Redesigning a minibinder against a threonyl-tRNA synthetase editing domain

The target was a bacterial threonyl-tRNA synthetase editing domain-containing protein.

Target sequence: MRLLCFQAKRFRWKSFSKTLLDVPDQDVEEEIHETVVVFLHAEASDEASERRSSVQRQTLKHVKWLANKRGLKNIVLHSFAHLGGQAASPGFTENFMNEIAQRLGETGYSVRQTPFGYFCEWDLSVYGDSLAKVWKEIN

Starting binder sequence: QSEAERDYEAFLLMIRIIRLSQKLKDLEAAGGGDEEEEEEVRRELRRVEAEAERKFPGFDVDSFGFRIRFPPSQ

A model of the two together, with the target as the first chain:
Amino acid sequence: MRLLCFQAKRFRWKSFSKTLLDVPDQDVEEEIHETVVVFLHAEASDEASERRSSVQRQTLKHVKWLANKRGLKNIVLHSFAHLGGQAASPGFTENFMNEIAQRLGETGYSVRQTPFGYFCEWDLSVYGDSLAKVWKEIN
Amino acid sequence: QSEAERDYEAFLLMIRIIRLSQKLKDLEAAGGGDEEEEEEVRRELRRVEAEAERKFPGFDVDSFGFRIRFPPSQ
Repeated sequence: MRLLCFQAKRFRWKSFSKTLLDVPDQDVEEEIHETVVVFLHAEASDEASERRSSVQRQTLKHVKWLANKRGLKNIVLHSFAHLGGQAASPGFTENFMNEIAQRLGETGYSVRQTPFGYFCEWDLSVYGDSLAKVWKEIN
Repeated sequence: QSEAERDYEAFLLMIRIIRLSQKLKDLEAAGGGDEEEEEEVRRELRRVEAEAERKFPGFDVDSFGFRIRFPPSQ
């Protein structure tokens, strides 16, 4: 699992084009302020059943830690395949992101997801300290 | 190259710099057994930073805003 996380002043996204043929048509444009933005790349190795609970737990811990460091309650999840490594299946990635979103929602965060299976246009304004841009690899 | 394509390339270079910087921090925290690997990561980080400055004069990994746009469908 590879995560690029931002502590953002503002994040706006707009659905642009499908990357998967069998996803629903979506025409969305949304803007969120004071949010963690999670660029997430699920890797093929994350599909191993013995790793699933550990990867989920570490992902939740990392995202909550970063949000809490700035008192942020909003989180946006974005699937982003350009973080390198061998990609997990789309089905696994979507389910993992939905599980993460559910668990974060149950623990007091307001969670949104960009459209899965889409390229999105986006604007990102980030806070100006070293914790505002954090790379995490979960092996 | 369009403005959108340049912005995306700059974003990918930022990602490479952040990943290498994190790897270097992890190696330094682990202690002295990996000095050769630490030196290799430092060299690669300098190379990528030089590429970023060459392609994007005034490139700043601490840039506080990114816009990602795609060309309209043709």

All structures and binding outcomes described here were computed, not measured.

The first design carried I18P, and its predicted binding was sharply reduced. Ile18, in the binder's first helix, had rested against target Leu4, Lys133 and Trp135; with proline there, the binder could not be placed reliably. Proline lacks the amide hydrogen a helix needs, so it probably distorted this one.

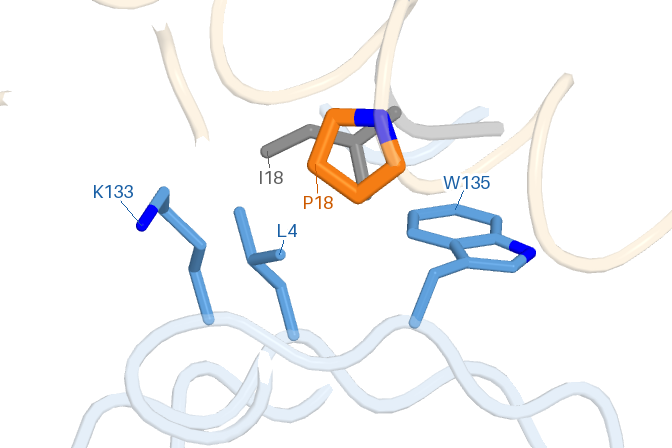
I18P beside target Leu4, Lys133 and Trp135, with the old side chain gray, the new one orange and target residues blue. In every panel, a dashed line is a polar contact in that particular model; the text counts only contacts that most of the models share.

The design combining I15L, R19Y and R69Y was predicted to bind far worse and was dropped. In the binder's helix, Ile15 had touched target Leu4 and Leu83, and Arg19 target Trp135, while loop residue Arg69 had formed a salt bridge with target Asp123. No dependable pose emerged afterward. Losing that bridge or accommodating bulky rings may have hurt, but the swaps could not be judged separately.

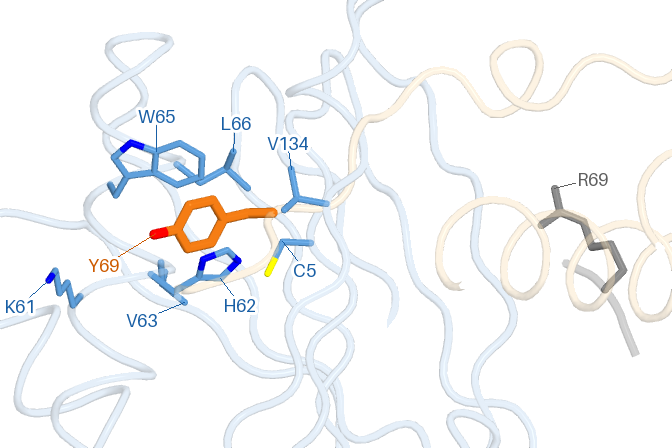
R69Y, with the variant laid onto the earlier pose and target residues including Lys61, His62 and Trp65 drawn.

Together, D62E, F64S and I68M were expected to leave the complex about as stable as before. In the binder's loop, Glu62 only grazed target Lys133, where aspartate had made a salt bridge, although binder Ser63 gained a backbone hydrogen bond to that lysine. Ser64 gave up packing on target Tyr127 and Gly128 but kept the backbone bond to target Val126, and Met68 in the binder's strand held target Trp122 as isoleucine had. The preserved backbone pairing may explain the tolerance.

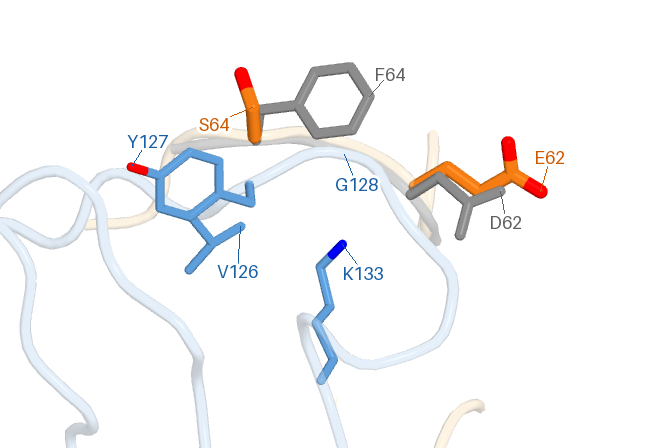
F64S and D62E with target Val126, Tyr127, Gly128 and Lys133.

For I18M, the modelled consequence was no real difference in binding. Methionine kept isoleucine's contacts with target Leu4, Lys133 and Trp135 and also reached Val134. Binder Phe11 picked up target Leu4, but binder Asp62 lost its salt bridge to target Lys133, perhaps offsetting the extra packing.

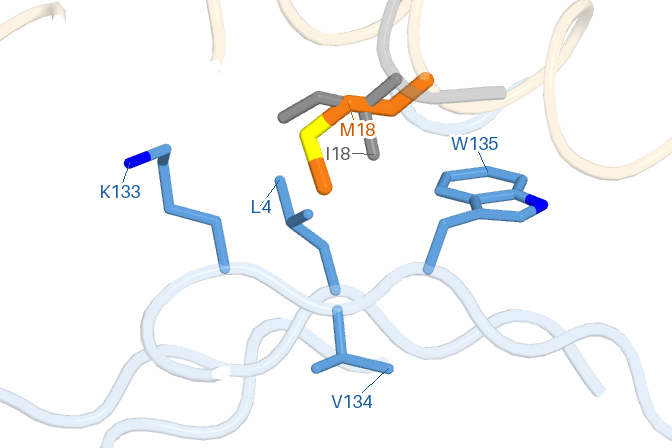
I18M with target Leu4, Lys133, Val134 and Trp135.

According to the model, F64P likely had no effect on binding. Proline leaned on target Val126, but the backbone hydrogen bond to it disappeared, along with the packing on target Tyr127 and Gly128. This end of the pairing apparently contributed little.

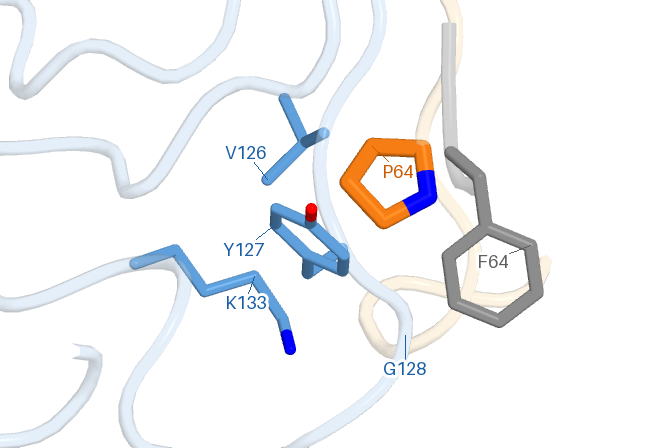
F64P with target Val126, Tyr127, Gly128 and Lys133.

The L12Q design came out neutral for predicted affinity. Leu12 in the binder's first helix had only brushed target His82, and glutamine found no lasting partner, so there was presumably little to lose. Binder Phe64 also let go of target Gly128, and binder Arg69 drew away from target Arg12 and Glu121.

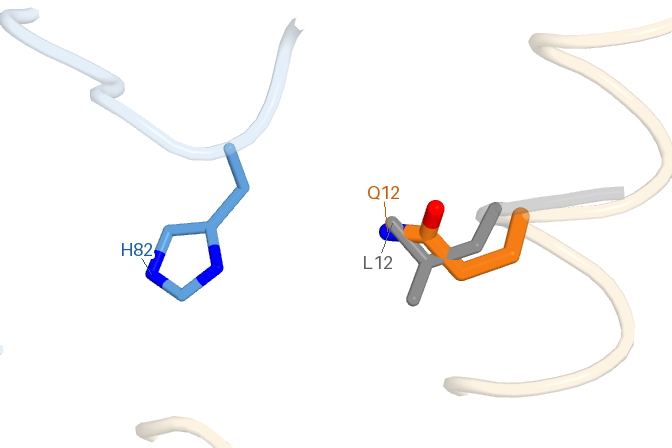
L12Q with target His82.

Computed binding after S73Q was essentially unchanged, so the starting sequence remained the baseline. Neither side chain, near the binder's C-terminus, engaged the target steadily. Binder Arg69 no longer sat close to the like charge of target Arg12, to no evident benefit.

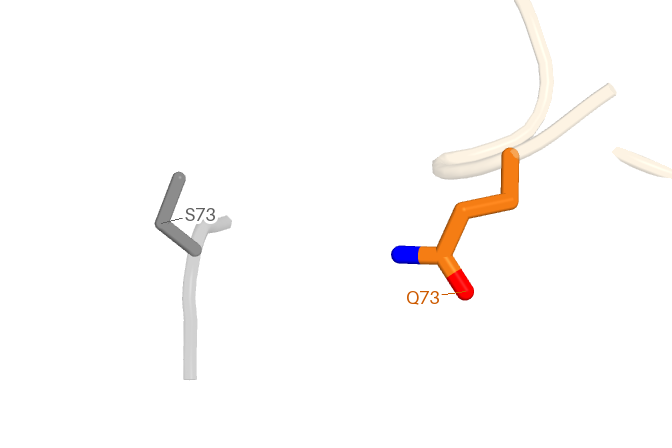
S73Q, with the old binder laid onto the new pose and no target residue near enough to draw.

The I18T design was predicted to bind better and became the baseline. Threonine gave up isoleucine's packing on target Leu4 and Trp135, but stayed against Lys133 and hydrogen-bonded to it. Contacts changed along the binder's helix too: Leu12 settled onto target His82, Ile15 reached target Phe80, and Met14 traded target Phe6 for Lys133. Since the larger methionine had brought nothing at position 18, a small polar side chain may suit the neighboring lysine better and let the helix seat differently.

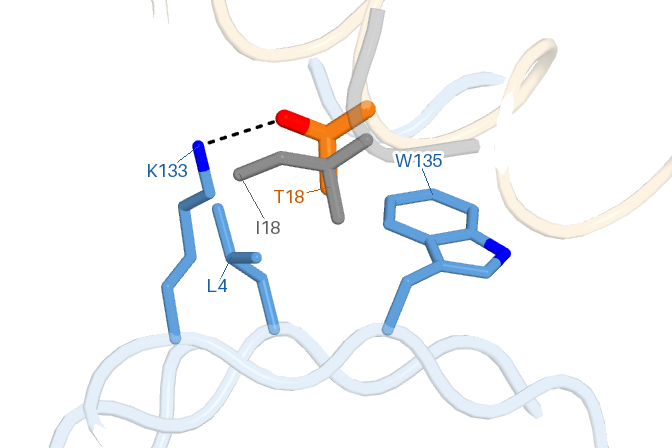
I18T with target Leu4, Lys133 and Trp135.

Added to that baseline, F70R was expected to strengthen the complex and was kept. In the loop after the binder's strand, Phe70 had been lying against target Phe16, and arginine did the same, so the contacts did not explain the gain. Arginine can pack through its aliphatic stem while leaving its charged tip in water, which might suit this spot.

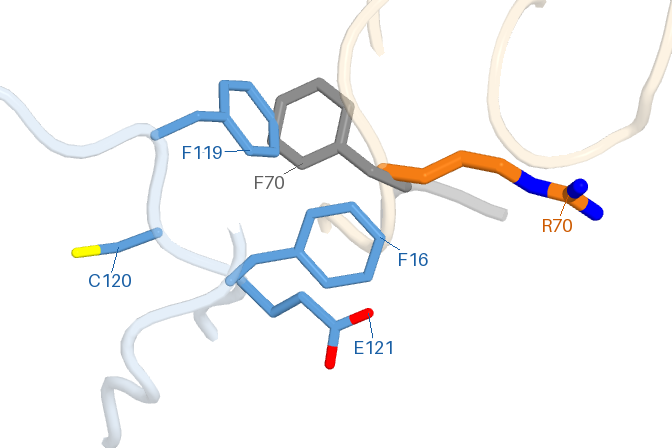
F70R with target Phe16, Phe119, Cys120 and Glu121.

The computed consequence of G65T was a gain in binding, and the swap was carried forward. Gly65 in the binder's strand had made only glancing contact with target Leu124, whereas threonine packed against target Ser125. Glycine is flexible and threonine favors an extended backbone, so the swap plausibly steadied the strand that paired with the target's.

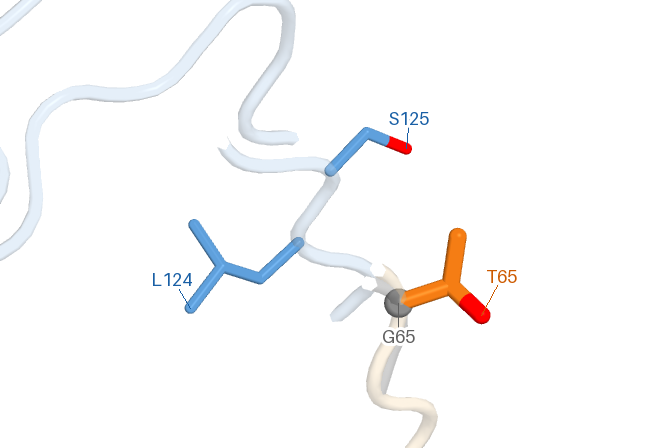
G65T with target Leu124 and Ser125.

By the model's account, Y8W, I15V and R42E together enhanced binding, and all three entered the baseline. In the binder's first helix, Tyr8 had hydrogen-bonded to target His82; tryptophan instead spread across target Phe80, His82 and Phe119, an aromatic patch well matched to a broad ring. Binder Ile15 had packed against target Leu4, Phe80 and Leu83, while the shorter valine only skimmed the surface. Position 42, in the binder's second helix, had no stable target contact before or after. Tryptophan was a plausible contributor, but no design isolated it.

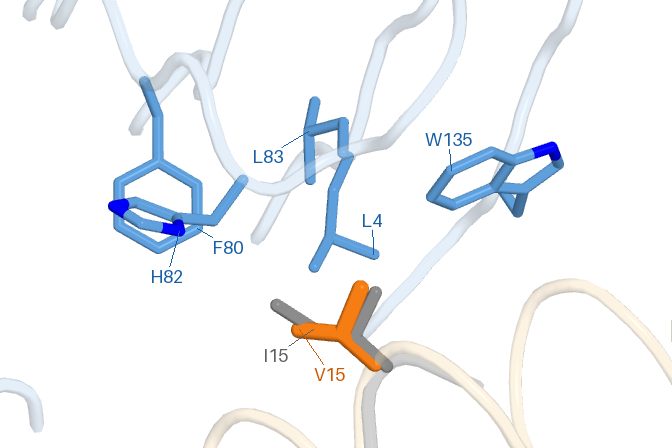
I15V with target Leu4, Phe80, His82, Leu83 and Trp135.

The Q22L design was affinity-reducing in the prediction and was set aside. Both glutamine and leucine, in the binder's first helix, lay against target Trp135, so the contacts gave no clear reason. Possibly a flat, polar amide fitted beside that ring better than a branched hydrocarbon.

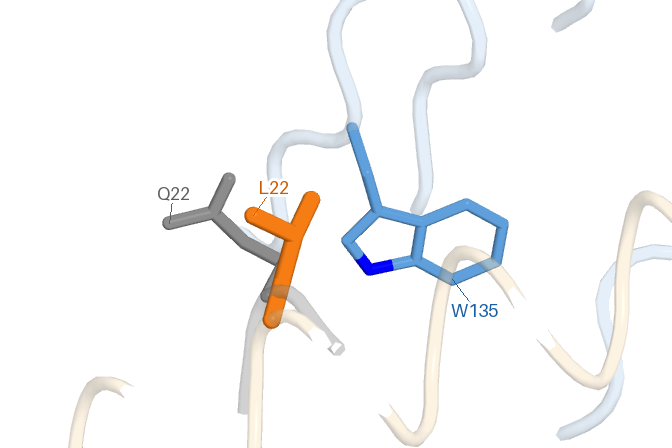
Q22L with target Trp135.

Predicted binding after S2T, Q22G and S63G was reduced, and the baseline stood. Glycine at binder position 22 removed the contact with target Trp135. In the binder's loops, position 2 still had no steady partner and position 63 still just grazed target Val126. The lost packing and glycine's poor helix propensity could account for the decline, though the other swaps may have shared in it.

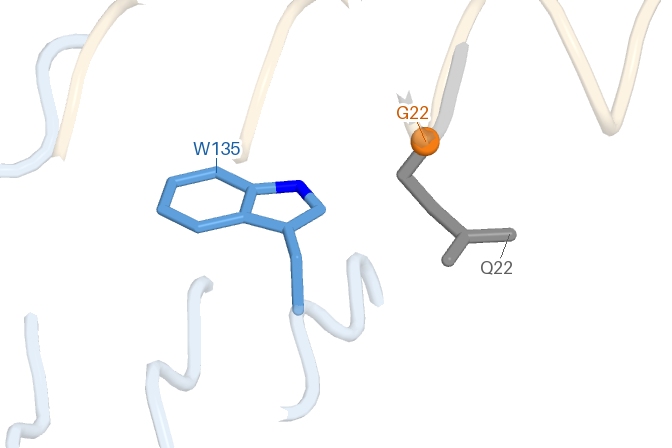
Q22G with target Trp135.

The F64V design brought neither gain nor loss in modelled binding and was not kept. Valine retained the backbone bond and packing with target Val126 but did not reach Gly128. Binder Thr18 lost its hydrogen bond to target Lys133, and binder Thr65 its contact with target Ser125, suggesting that the earlier threonine gains did not rest on those contacts alone.

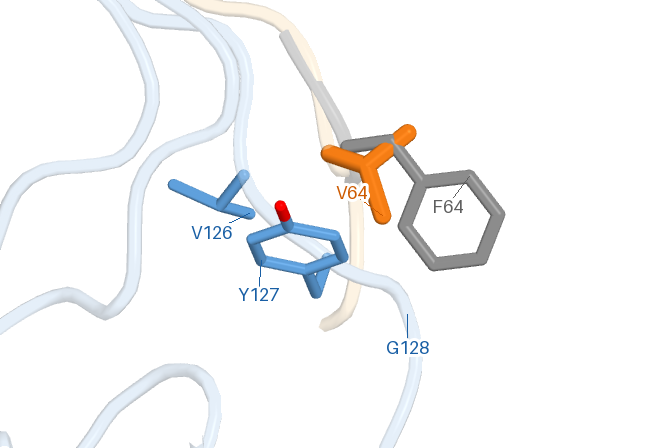
F64V with target Val126, Tyr127 and Gly128.

R19A was expected to leave the strength of the complex much the same, and the baseline kept its arginine. Binder Arg19 had leaned on target Trp135 while sitting near the positive charge of target Arg2. Alanine removed that pairing of like charges and still touched the ring, so any repulsion was probably mild.

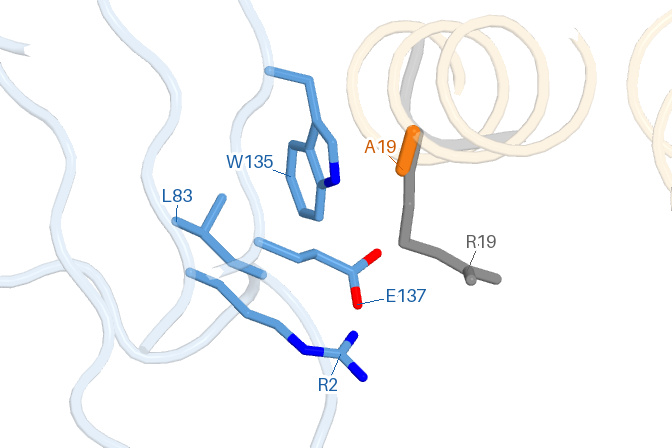
R19A with target Arg2, Leu83, Trp135 and Glu137.

F64M made no appreciable difference to predicted binding and was not carried forward. Methionine reproduced phenylalanine's backbone bond to target Val126 and its packing on Val126 and Gly128. As with serine, proline and valine, the identity of this binder side chain seemed to matter little.

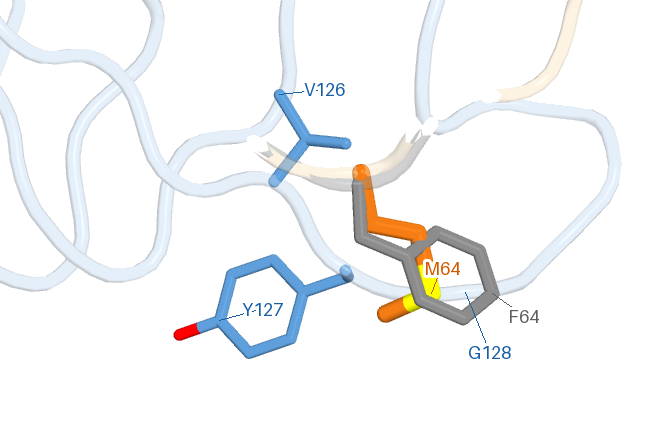
F64M with target Val126, Tyr127 and Gly128.

The best design overall carried Y8W, I15V, I18T, R42E, G65T and F70R. It was predicted to bind far better than the starting binder, with a confidently modelled interface.

Final binder sequence: QSEAERDWEAFLLMVRITRLSQKLKDLEAAGGGDEEEEEEVERELRRVEAEAERKFPGFDVDSFTFRIRRPPSQ

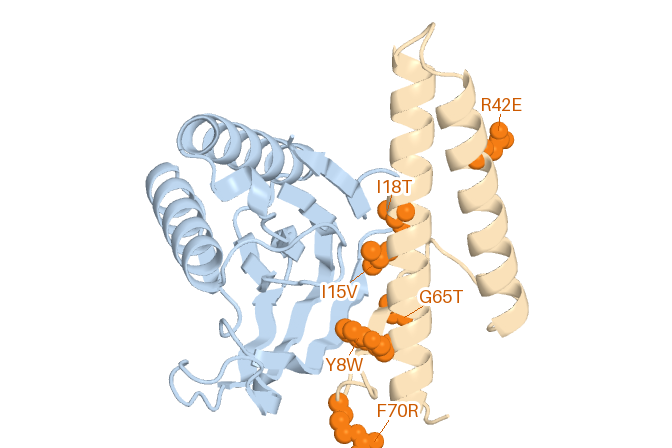
The whole final complex, with the target pale blue, the binder pale orange and side chains that differ from the start as orange spheres.

The predictions favored a binder that laid a helix across the target's hydrophobic surface and paired a strand alongside it. On the binder's helix, that meant large aromatics: Trp8 against target Phe80, His82 and Phe119, and Phe11, which was never varied, against target Phe6, Phe39, Phe80 and Trp122. Further along, they preferred polar side chains, a small threonine at binder position 18 beside target Lys133 and glutamine at 22 against target Trp135.

In and around the binder's strand, the favored arrangement had the backbones of residues 64, 66 and 68 bonded to target Val126, Leu124 and Trp122, with a strand-forming threonine at 65, hydrophobic side chains at 66 and 68, and arginine at 70. Binder Arg67 and Arg69 met target Asp123, and binder Asp62 met target Lys133, although that last bridge could be lost without evident cost. Binder position 64 tolerated every replacement tried. The predictions argued against proline at binder position 18 and leucine at 22, and against the combinations of I15L, R19Y and R69Y and of S2T, Q22G and S63G, within which the harmful swaps remained unidentified.